The target is the molybdopterin synthase catalytic subunit from Percomorphaceae, or possibly one domain of it: MVEPHRDVLKLRRDWLSVQEVVDAVSSASCGATSVFIGTTREDVLDGRKVIGLEYEAYEPMAQSEFRKLCDVIRERWPSVTHVCVHHRLGWVKVGEASVVMAISSPHRHDGQQAMQQAVEQLKARLPVWKKEVYDSQEASWKENSECPWASNHKQ

The starting binder is a nanobody of 125 residues: AVQLQASGGGFVQPGGSLRLSCAASGFFSPDTIEGWFRQAPGKEREFVSAIYSIDGSTYYADSVKGRFTISRDNSKNTVYLQMNSLRAEDTATYYCAAMVLPPDPDDDELNTLYWGQGTQVTVSS

This is the structural model for those sequences.
């Protein structure tokens, strides 16, 4: 009997638990769990140090794109059993996890290969937008200063 | 540098139609998610619609589903929002936005939301 897939995307405003994500894909039929943790790194832009990111998303769009991700992954790696993604919303401080993904599979090779593609696809398609927050600047959904049509009309 | 130019707002009676345009330029590597948000006075900015440039997938807020249609003309690098059956509650400043994905998928700092200037839509008798 084939175990039904558990494919879960959660958009969370609280701190992500790696163990919770790993547990969500646990199965007696799987001998491997592959994990990706995306963390917010310190960067400097225009002489300002990035101290965090603020994330927002549209839930129905994110859920639809996640289902597509899982379908595409299983076209190449049918043995992928369960997929779980937790992604932060709201304020994410430098060093904190913004995303945790786990993929379970009977054996490690397919799960590890699938994870590489899944991370690329998640970054390319998951509609979670962000703004950078700096140590000396206001945090906001600022107009892009390089777009002359965008000036003075954003929140 | 991403540049967005929104246009097409105006006054219209309830039940009428308008088409908004957002022309985009300056993209280097355009796997983009483009869309529209709106903000009425005294209210928070809300999602209206989005389209993926790579495959044309579209999404709509429940409040506009069935009445609004987002589309993209790749030759003009322009996103349209066709708004039909307009209601007084659709009155707002409409902002176009783009989420531009980095050319290197490992470069998280380039996954940035850009906003166009707003265009006013007023639905009134």
């Amino acid at each position: 009997m084939v175990e039904p897939h558990r494919d879960v995307l959660k958009l969370r405003r609280d701190w992500l638990s790696v163990q919770e994500v790993v547990d969500a894909v646990s199965s007696a039929s799987c001998g491997a769990t592959s994990v990706f943790i995306g963390t917010t790194r310190e960067d400097v832009l225009d002489g300002r140090k990035v101290i965090g990111l603020e994330y927002e998303a549209y839930e129905p769009m994110a859920q639809s794109e996640f289902r597509k991700l899982c379908d595409v992954i299983r076209e190449r790696w049918p043995s992928v059993t369960h997929v779980c993604v937790h992604h932060r919303l709201g304020w994410v401080k430098v060093g904190e996890a913004s995303v945790v993904m786990a993929i379970s599979s009977p054996h490690r090779h397919d799960g590890q290969q699938a994870m590489q593609q899944a991370v690329e696809q998640l970054k390319a398609r998951l509609p979670v937008w962000k703004k950078e927050v700096y140590d000396s600047q206001e945090a906001s959904w600022k107009e892009n200063s390089e777009c002359p049509w965008a000036s003075n009309h954003k929140q | 540098a991403v540049q967005l130019q929104a246009s097409g707002g105006g006054f219209v009676q309830p039940g009428g139609s308008l088409r908004l345009s957002c022309a985009a330029s300056g993209f280097f590597s355009p796997d983009t998610i483009e869309g529209w948000f709106r903000q009425a006075p005294g209210k928070e900015r809300e999602f209206v619609s989005a389209i993926y440039s790579i495959d044309g997938s579209t999404y709509y807020a429940d409040s506009v589903k069935g009445r609004f249609t987002i589309s993209r003309d790749n030759s003009k690098n322009t996103v349209y929002l066709q708004m039909n059956s307009l209601r007084a509650e659709d009155t707002a400043t409409y902002y176009c936005a783009a989420m531009v994905l980095p050319p290197d998928p490992d470069d998280d700092e380039l996954n940035t939301l850009y906003w166009g200037q707003g265009t006013q839509v007023t639905v009134s008798s």

The site includes a helical face of the target bearing Met61, Ser64, Glu65 and Lys68, and a stretch from Leu122 to Lys131 that passes from helix through loop to strand. Target Arg41 and Tyr58 contribute from other loops. At the start, the nanobody's second binding loop, CDR2, covers target Met61, while CDR3 and framework residue Phe37 meet target Trp129. Numbering is sequential along each chain and follows no antibody scheme.

All structures and outcomes here come from computed predictions of the interface, not from measurements of affinity. Each design is compared with the parent sequence, meaning the best one so far.

The first design makes the substitution Met99Asn in CDR3, where the methionine rests against target Trp129. It is predicted to bind more tightly and becomes the parent sequence. The binder shifts, and the asparagine only grazes target Val128 and Trp129, while binder Arg45 approaches the like-charged target Lys131. These contacts do not explain the gain, although a shorter, polar side chain may be easier to accommodate beside the target backbone.

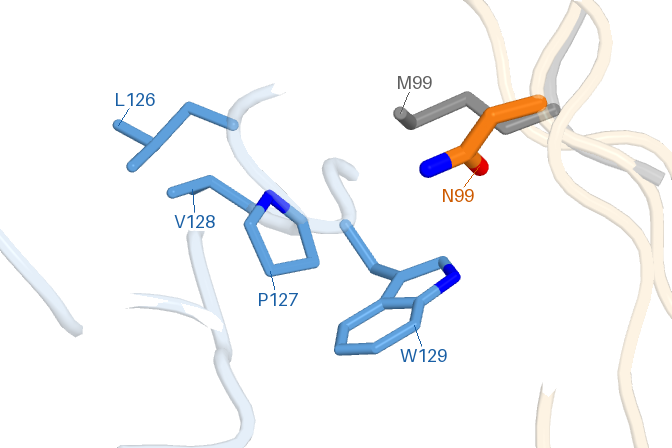
Met99Asn beside target Val128 and Trp129, with the old side chain gray, the new one orange and target residues blue. Only one of the repeated predictions is pictured each time, with dashes for its possible hydrogen bonds; some don't hold up in repeat predictions, and the text doesn't count them.

Leu110Glu replaces a CDR3 leucine that touches target His87 and Lys123 and hydrogen bonds through its backbone to target Lys130. Predicted binding is about the same, so the parent sequence stands. In a shifted pose, the glutamate gives up those interactions and simply lies against target Lys130. Binder Arg45 also leaves target Lys131, which may offset the losses.

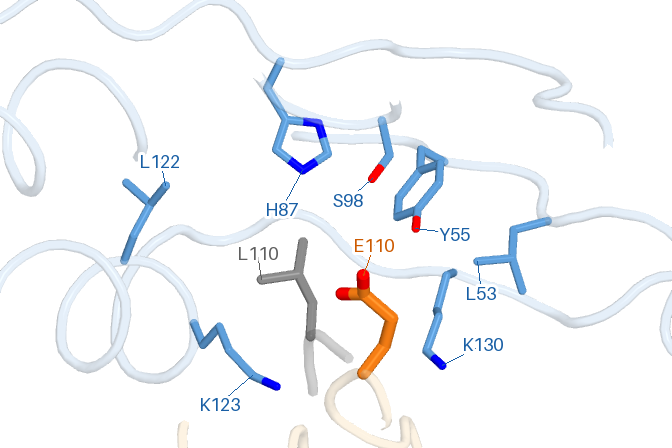
Leu110Glu among target His87, Lys123 and Lys130.

Glu109Asp shortens the neighboring side chain, which in the parent sequence forms salt bridges with target Arg41 and Lys130. The design is predicted to bind about equally well and is set aside. The pose changes, and the aspartate sits near the negatively charged target Asp43 with neither bridge. The contacts alone do not show why this costs so little.

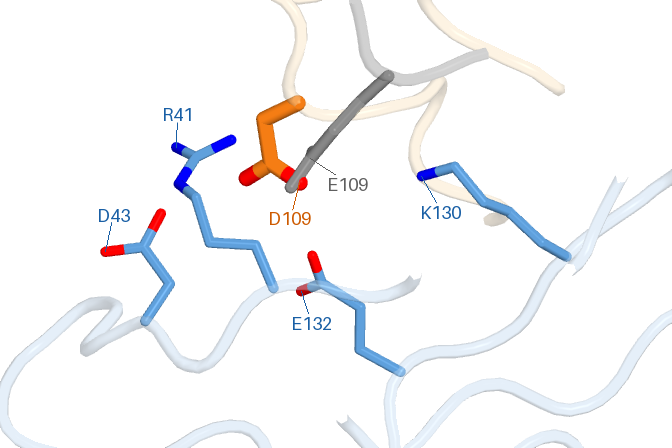
Glu109Asp with target Arg41, Asp43, Lys130 and Glu132.

In CDR2, Tyr52Ile removes a tyrosine that contacts target Met61, Glu65 and Arg125 and hydrogen bonds to the Arg125 backbone. Predicted affinity holds level, and the tyrosine stays. Isoleucine keeps the contacts with Met61 and Glu65 but loses Arg125. As the binder moves, its Ile33 meets target Pro127 and its Phe47 leaves target Met61, plausibly an even exchange.

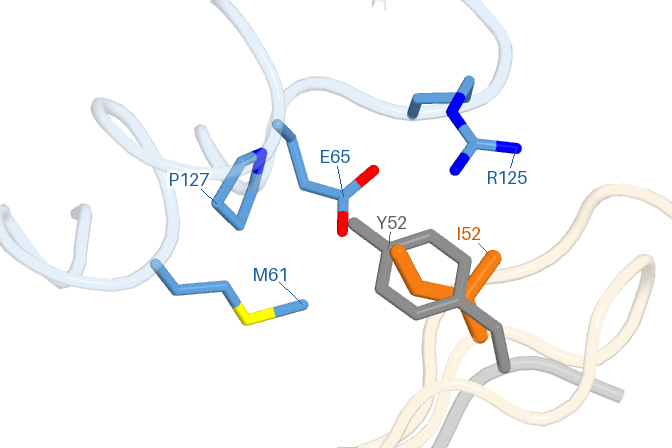
Tyr52Ile near target Met61, Glu65, Arg125 and Pro127.

Phe27Leu changes a CDR1 residue that has no consistent contact with the target. The prediction is for essentially unchanged binding, and the substitution is dropped. Although the pose shifts, leucine finds no lasting partner either, suggesting that the interface does not depend on this aromatic ring.

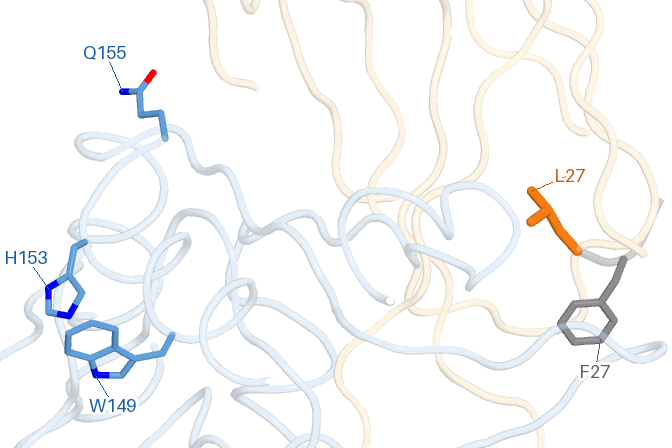
Phe27Leu, shown with target Trp149, His153 and Gln155.

Leu101Ile moves the branch point of a CDR3 side chain that lies against target Ala124. This design is predicted to bind much like the parent sequence, which is retained. Isoleucine reaches the same alanine in an adjusted pose, so either isomer appears able to supply this small hydrophobic contact.

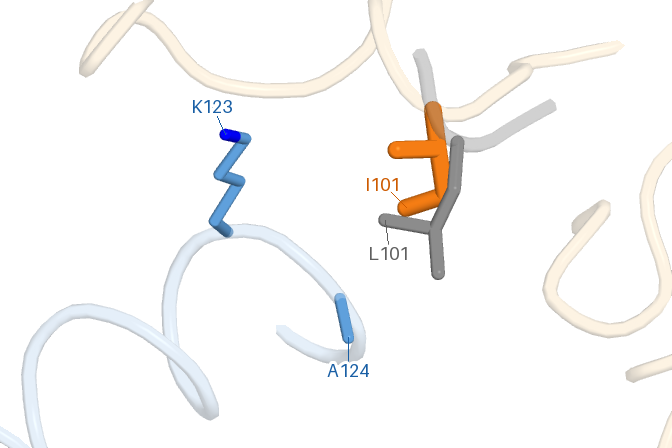
Leu101Ile beside target Lys123 and Ala124.

Asp104Leu puts a hydrophobic residue in place of a CDR3 aspartate that does not steadily engage the target. The design is predicted to bind more weakly and is discarded. The binder shifts, but leucine gains no contact, so there is no direct explanation at the interface. Aspartate may better suit a position facing solvent, or help maintain the shape of the loop.

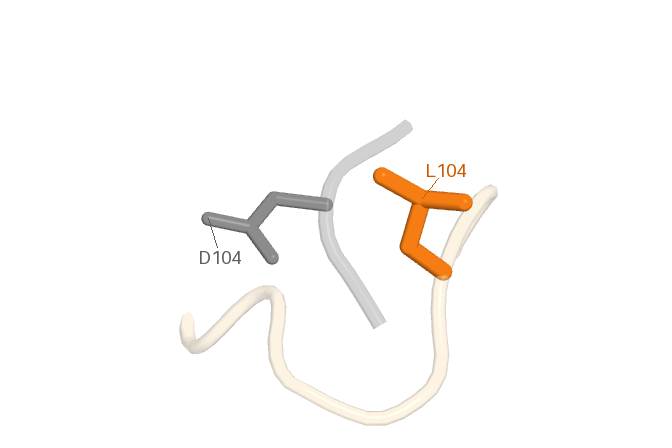
Asp104Leu, with no target residue near enough to draw.

Tyr52Val returns to the CDR2 tyrosine that spans target Met61, Glu65 and Arg125. The variant is predicted to bind more tightly, and Val52 joins Asn99 in the parent sequence. Valine itself touches only target Glu65, but the binder repositions: its Ile33 meets target Pro127, and its Asp55 forms a salt bridge with target Lys68, despite also nearing Glu65. Binder Phe47 and Leu110 lose some contacts. Isoleucine at position 52 also brought the Pro127 contact, but without the bridge, so the still smaller valine may let CDR2 settle where those charges can pair.

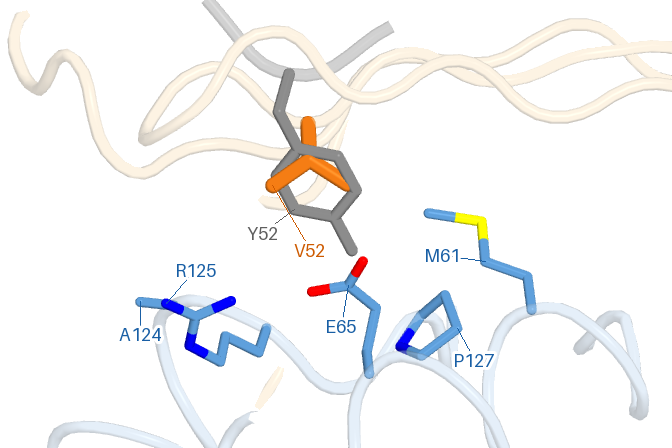
Tyr52Val with target Met61, Glu65, Arg125 and Pro127.

Leu113Trp enlarges a CDR3 residue that leans on target Trp129. Predicted binding scarcely changes, leaving the parent sequence in place. The new tryptophan contacts target Val128 and Trp129 and hydrogen bonds to the Val128 backbone. However, the pose shifts and other interactions disappear, including the salt bridge from binder Asp107 to target Arg41, perhaps canceling the local gain.

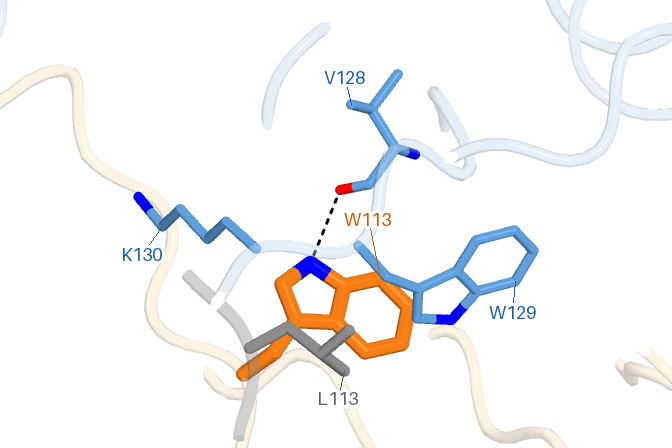
Leu113Trp alongside target Val128, Trp129 and Lys130.

Leu113Arg exchanges the same leucine, next to target Trp129, for a long, positively charged residue. The result is neutral for predicted binding, and arginine is not adopted. The binder moves but keeps the Trp129 contact, probably because arginine can also lie along an aromatic ring.

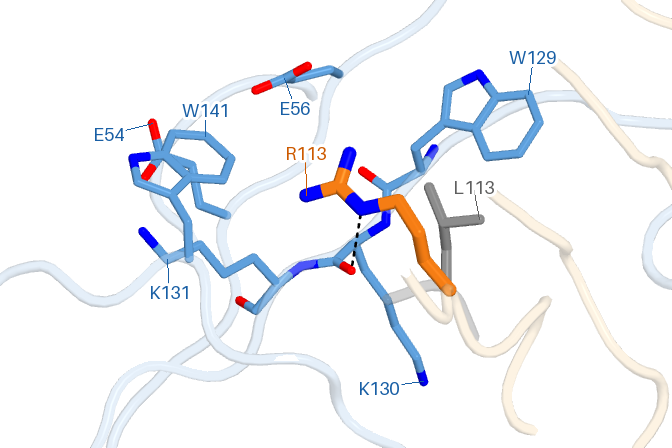
Leu113Arg near target Glu56, Trp129, Lys130 and Lys131.

Leu113Thr replaces that leucine on target Trp129 with a small residue bearing a hydroxyl group. This design is predicted to bind far more tightly and takes over as the parent sequence. Threonine touches target Trp129 and Lys130 and hydrogen bonds to the Lys130 backbone. Elsewhere, binder Asn99 hydrogen bonds to the backbone of target Val128, the backbone of binder Asn111 bonds to target Lys130, and binder Arg45 forms a salt bridge with target Glu56, though binder Leu110 leaves target Leu122. A compact polar residue seems to let CDR3 fit along the target strand in a way that leucine, tryptophan and arginine do not.

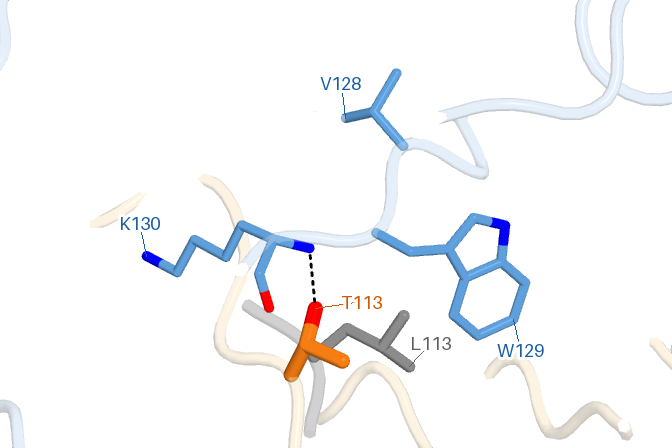
Leu113Thr alongside target Val128, Trp129 and Lys130.

Phe28Thr alters a CDR1 phenylalanine with no persistent target partner. The two sequences are predicted to bind similarly, so phenylalanine remains. Threonine is also out of contact, consistent with a position outside the interface. Binder Leu110 regains target Leu122, without evident benefit.

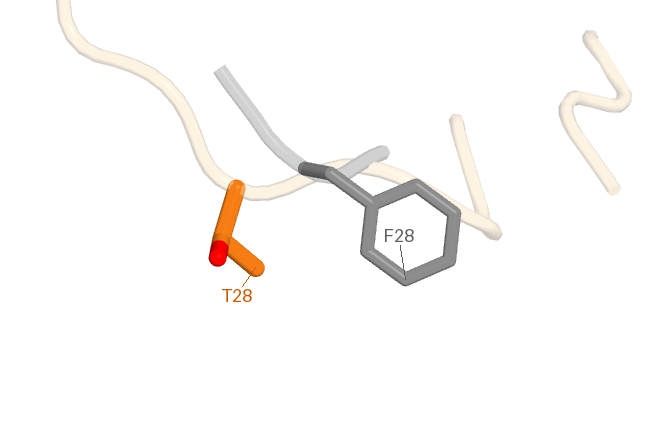
Phe28Thr, with the old binder laid onto the new pose and no target residue close enough to show.

Glu109Asp is now made in the current parent sequence, where the glutamate forms a salt bridge with target Lys130. Again predicted affinity stays about level, and the substitution is not kept. This time aspartate pairs with both target Arg41 and Lys130. Since neither losing nor adding bridges here changes the outcome, they may contribute little, as is common for charges exposed to water.

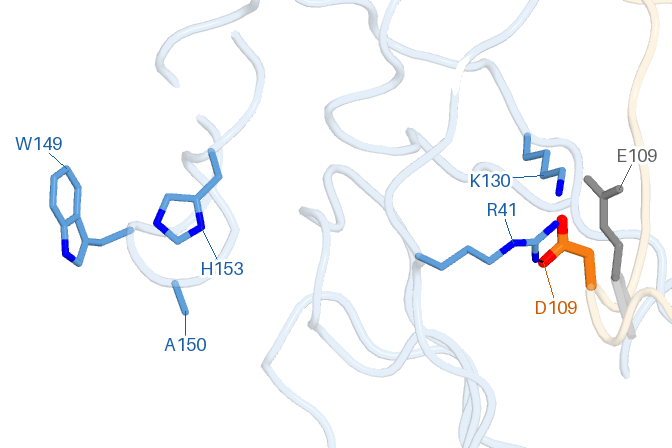
Glu109Asp with target Arg41, Lys130 and Trp149.

Asp31Ile removes a charge from CDR1, where the aspartate only brushes target Ala124. Tighter binding is predicted, and Ile31 is carried into the parent sequence. The isoleucine makes no steady contact, but binder Thr32 now meets target Ala124 and binder Leu110 returns to target Leu122. The latter contact also appeared with Phe28Thr, so an adjustment of CDR1 around Thr32 is the likelier explanation.

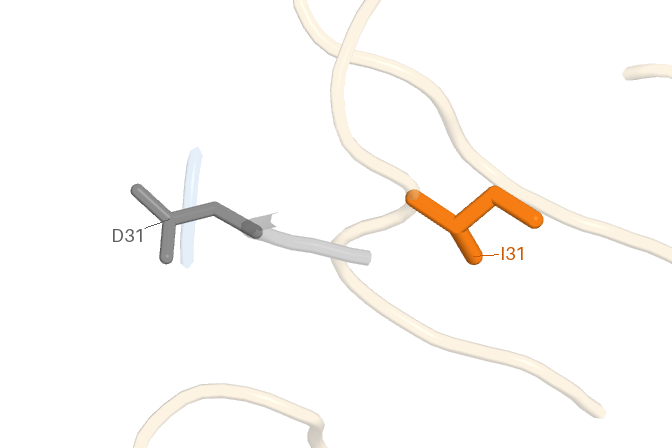
Asp31Ile, with the old binder overlaid on the new pose and no target residue within drawing distance.

Leu110Ile reshapes the CDR3 side chain nestled against target Leu122 and Lys123. It leaves predicted binding much as it was, and leucine is retained. Isoleucine preserves both contacts, which probably accounts for the tolerance. An added salt bridge between binder Asp108 and target Lys123 brings no clear advantage.

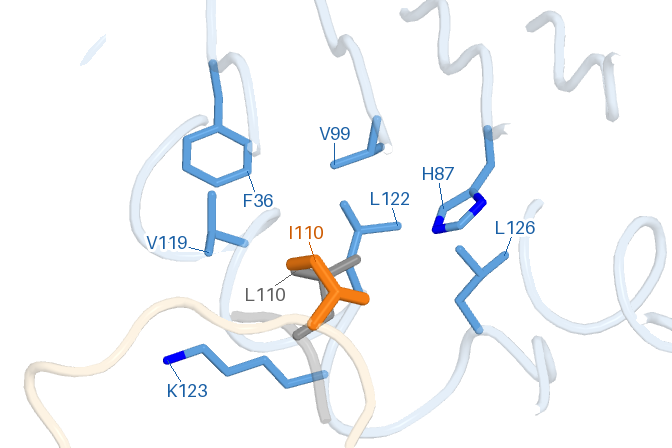
Leu110Ile among target Phe36, Val99, Leu122 and Lys123.

Glu34Met substitutes an uncharged side chain for a CDR1 glutamate in marginal contact with target Trp129. The design is predicted to bind about as tightly as the parent sequence and does not replace it. Methionine likewise only skims the ring, apparently too lightly for its hydrophobicity to matter, even though binder Ile33 gains a contact with target Met61.

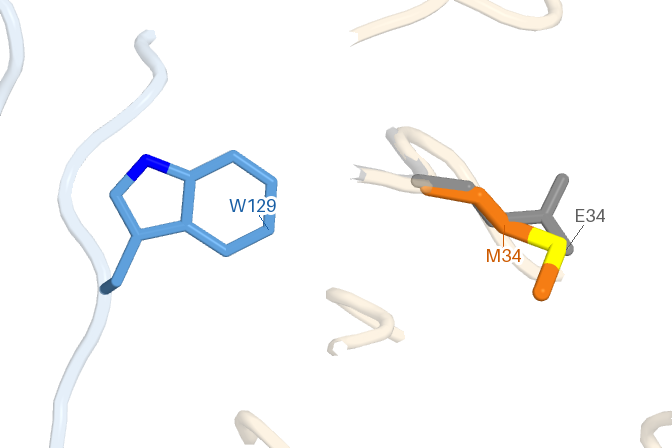
Glu34Met beside target Trp129.

The best design overall combines Asp31Ile, Tyr52Val, Met99Asn and Leu113Thr. It has a confidently modeled interface and is predicted to bind far more tightly than the starting nanobody. Its sequence is: AVQLQASGGGFVQPGGSLRLSCAASGFFSPITIEGWFRQAPGKEREFVSAIVSIDGSTYYADSVKGRFTISRDNSKNTVYLQMNSLRAEDTATYYCAANVLPPDPDDDELNTTYWGQGTQVTVSS

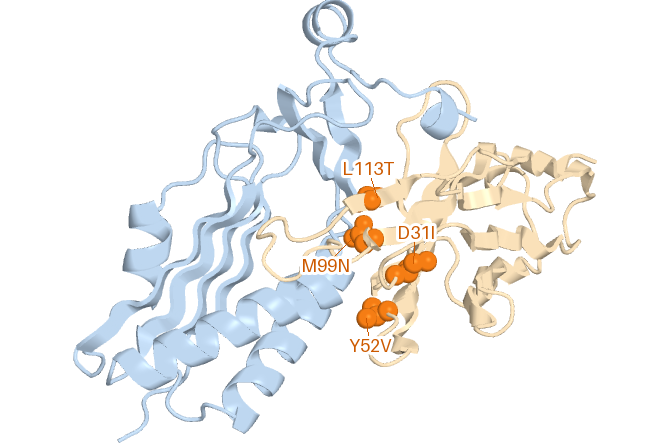
The final complex, with the target pale blue, the binder pale orange and side chains that differ from the start as orange spheres.

Against this target, the predictions favor a binder that surrounds the ring of target Trp129 and hydrogen bonds to the backbone on either side. Binder Ile33, Phe37, Ala97 and Trp115 supply nonpolar surface, while the small polar Asn99 and Thr113 reach the backbone of target Val128 and Lys130. At the helix bearing target Met61, the favored arrangement has aromatic residues at binder positions 47 and 59 and a compact valine at 52. Binder Arg45, Asp55 and Asp107 meet opposite charges on the target. Of all these positions, only 52, 99 and 113 are varied, so the other roles rest on modeled contacts alone.

The predictions also prefer isoleucine to aspartate at binder position 31, but aspartate to leucine at 104, so residues with little or no direct contact can still matter. They are indifferent to the substitutions tried at 27, 28, 34, 101, 109 and 110. The main choices they advise against are bulky side chains at 52 and 113, methionine at 99 and leucine at 104.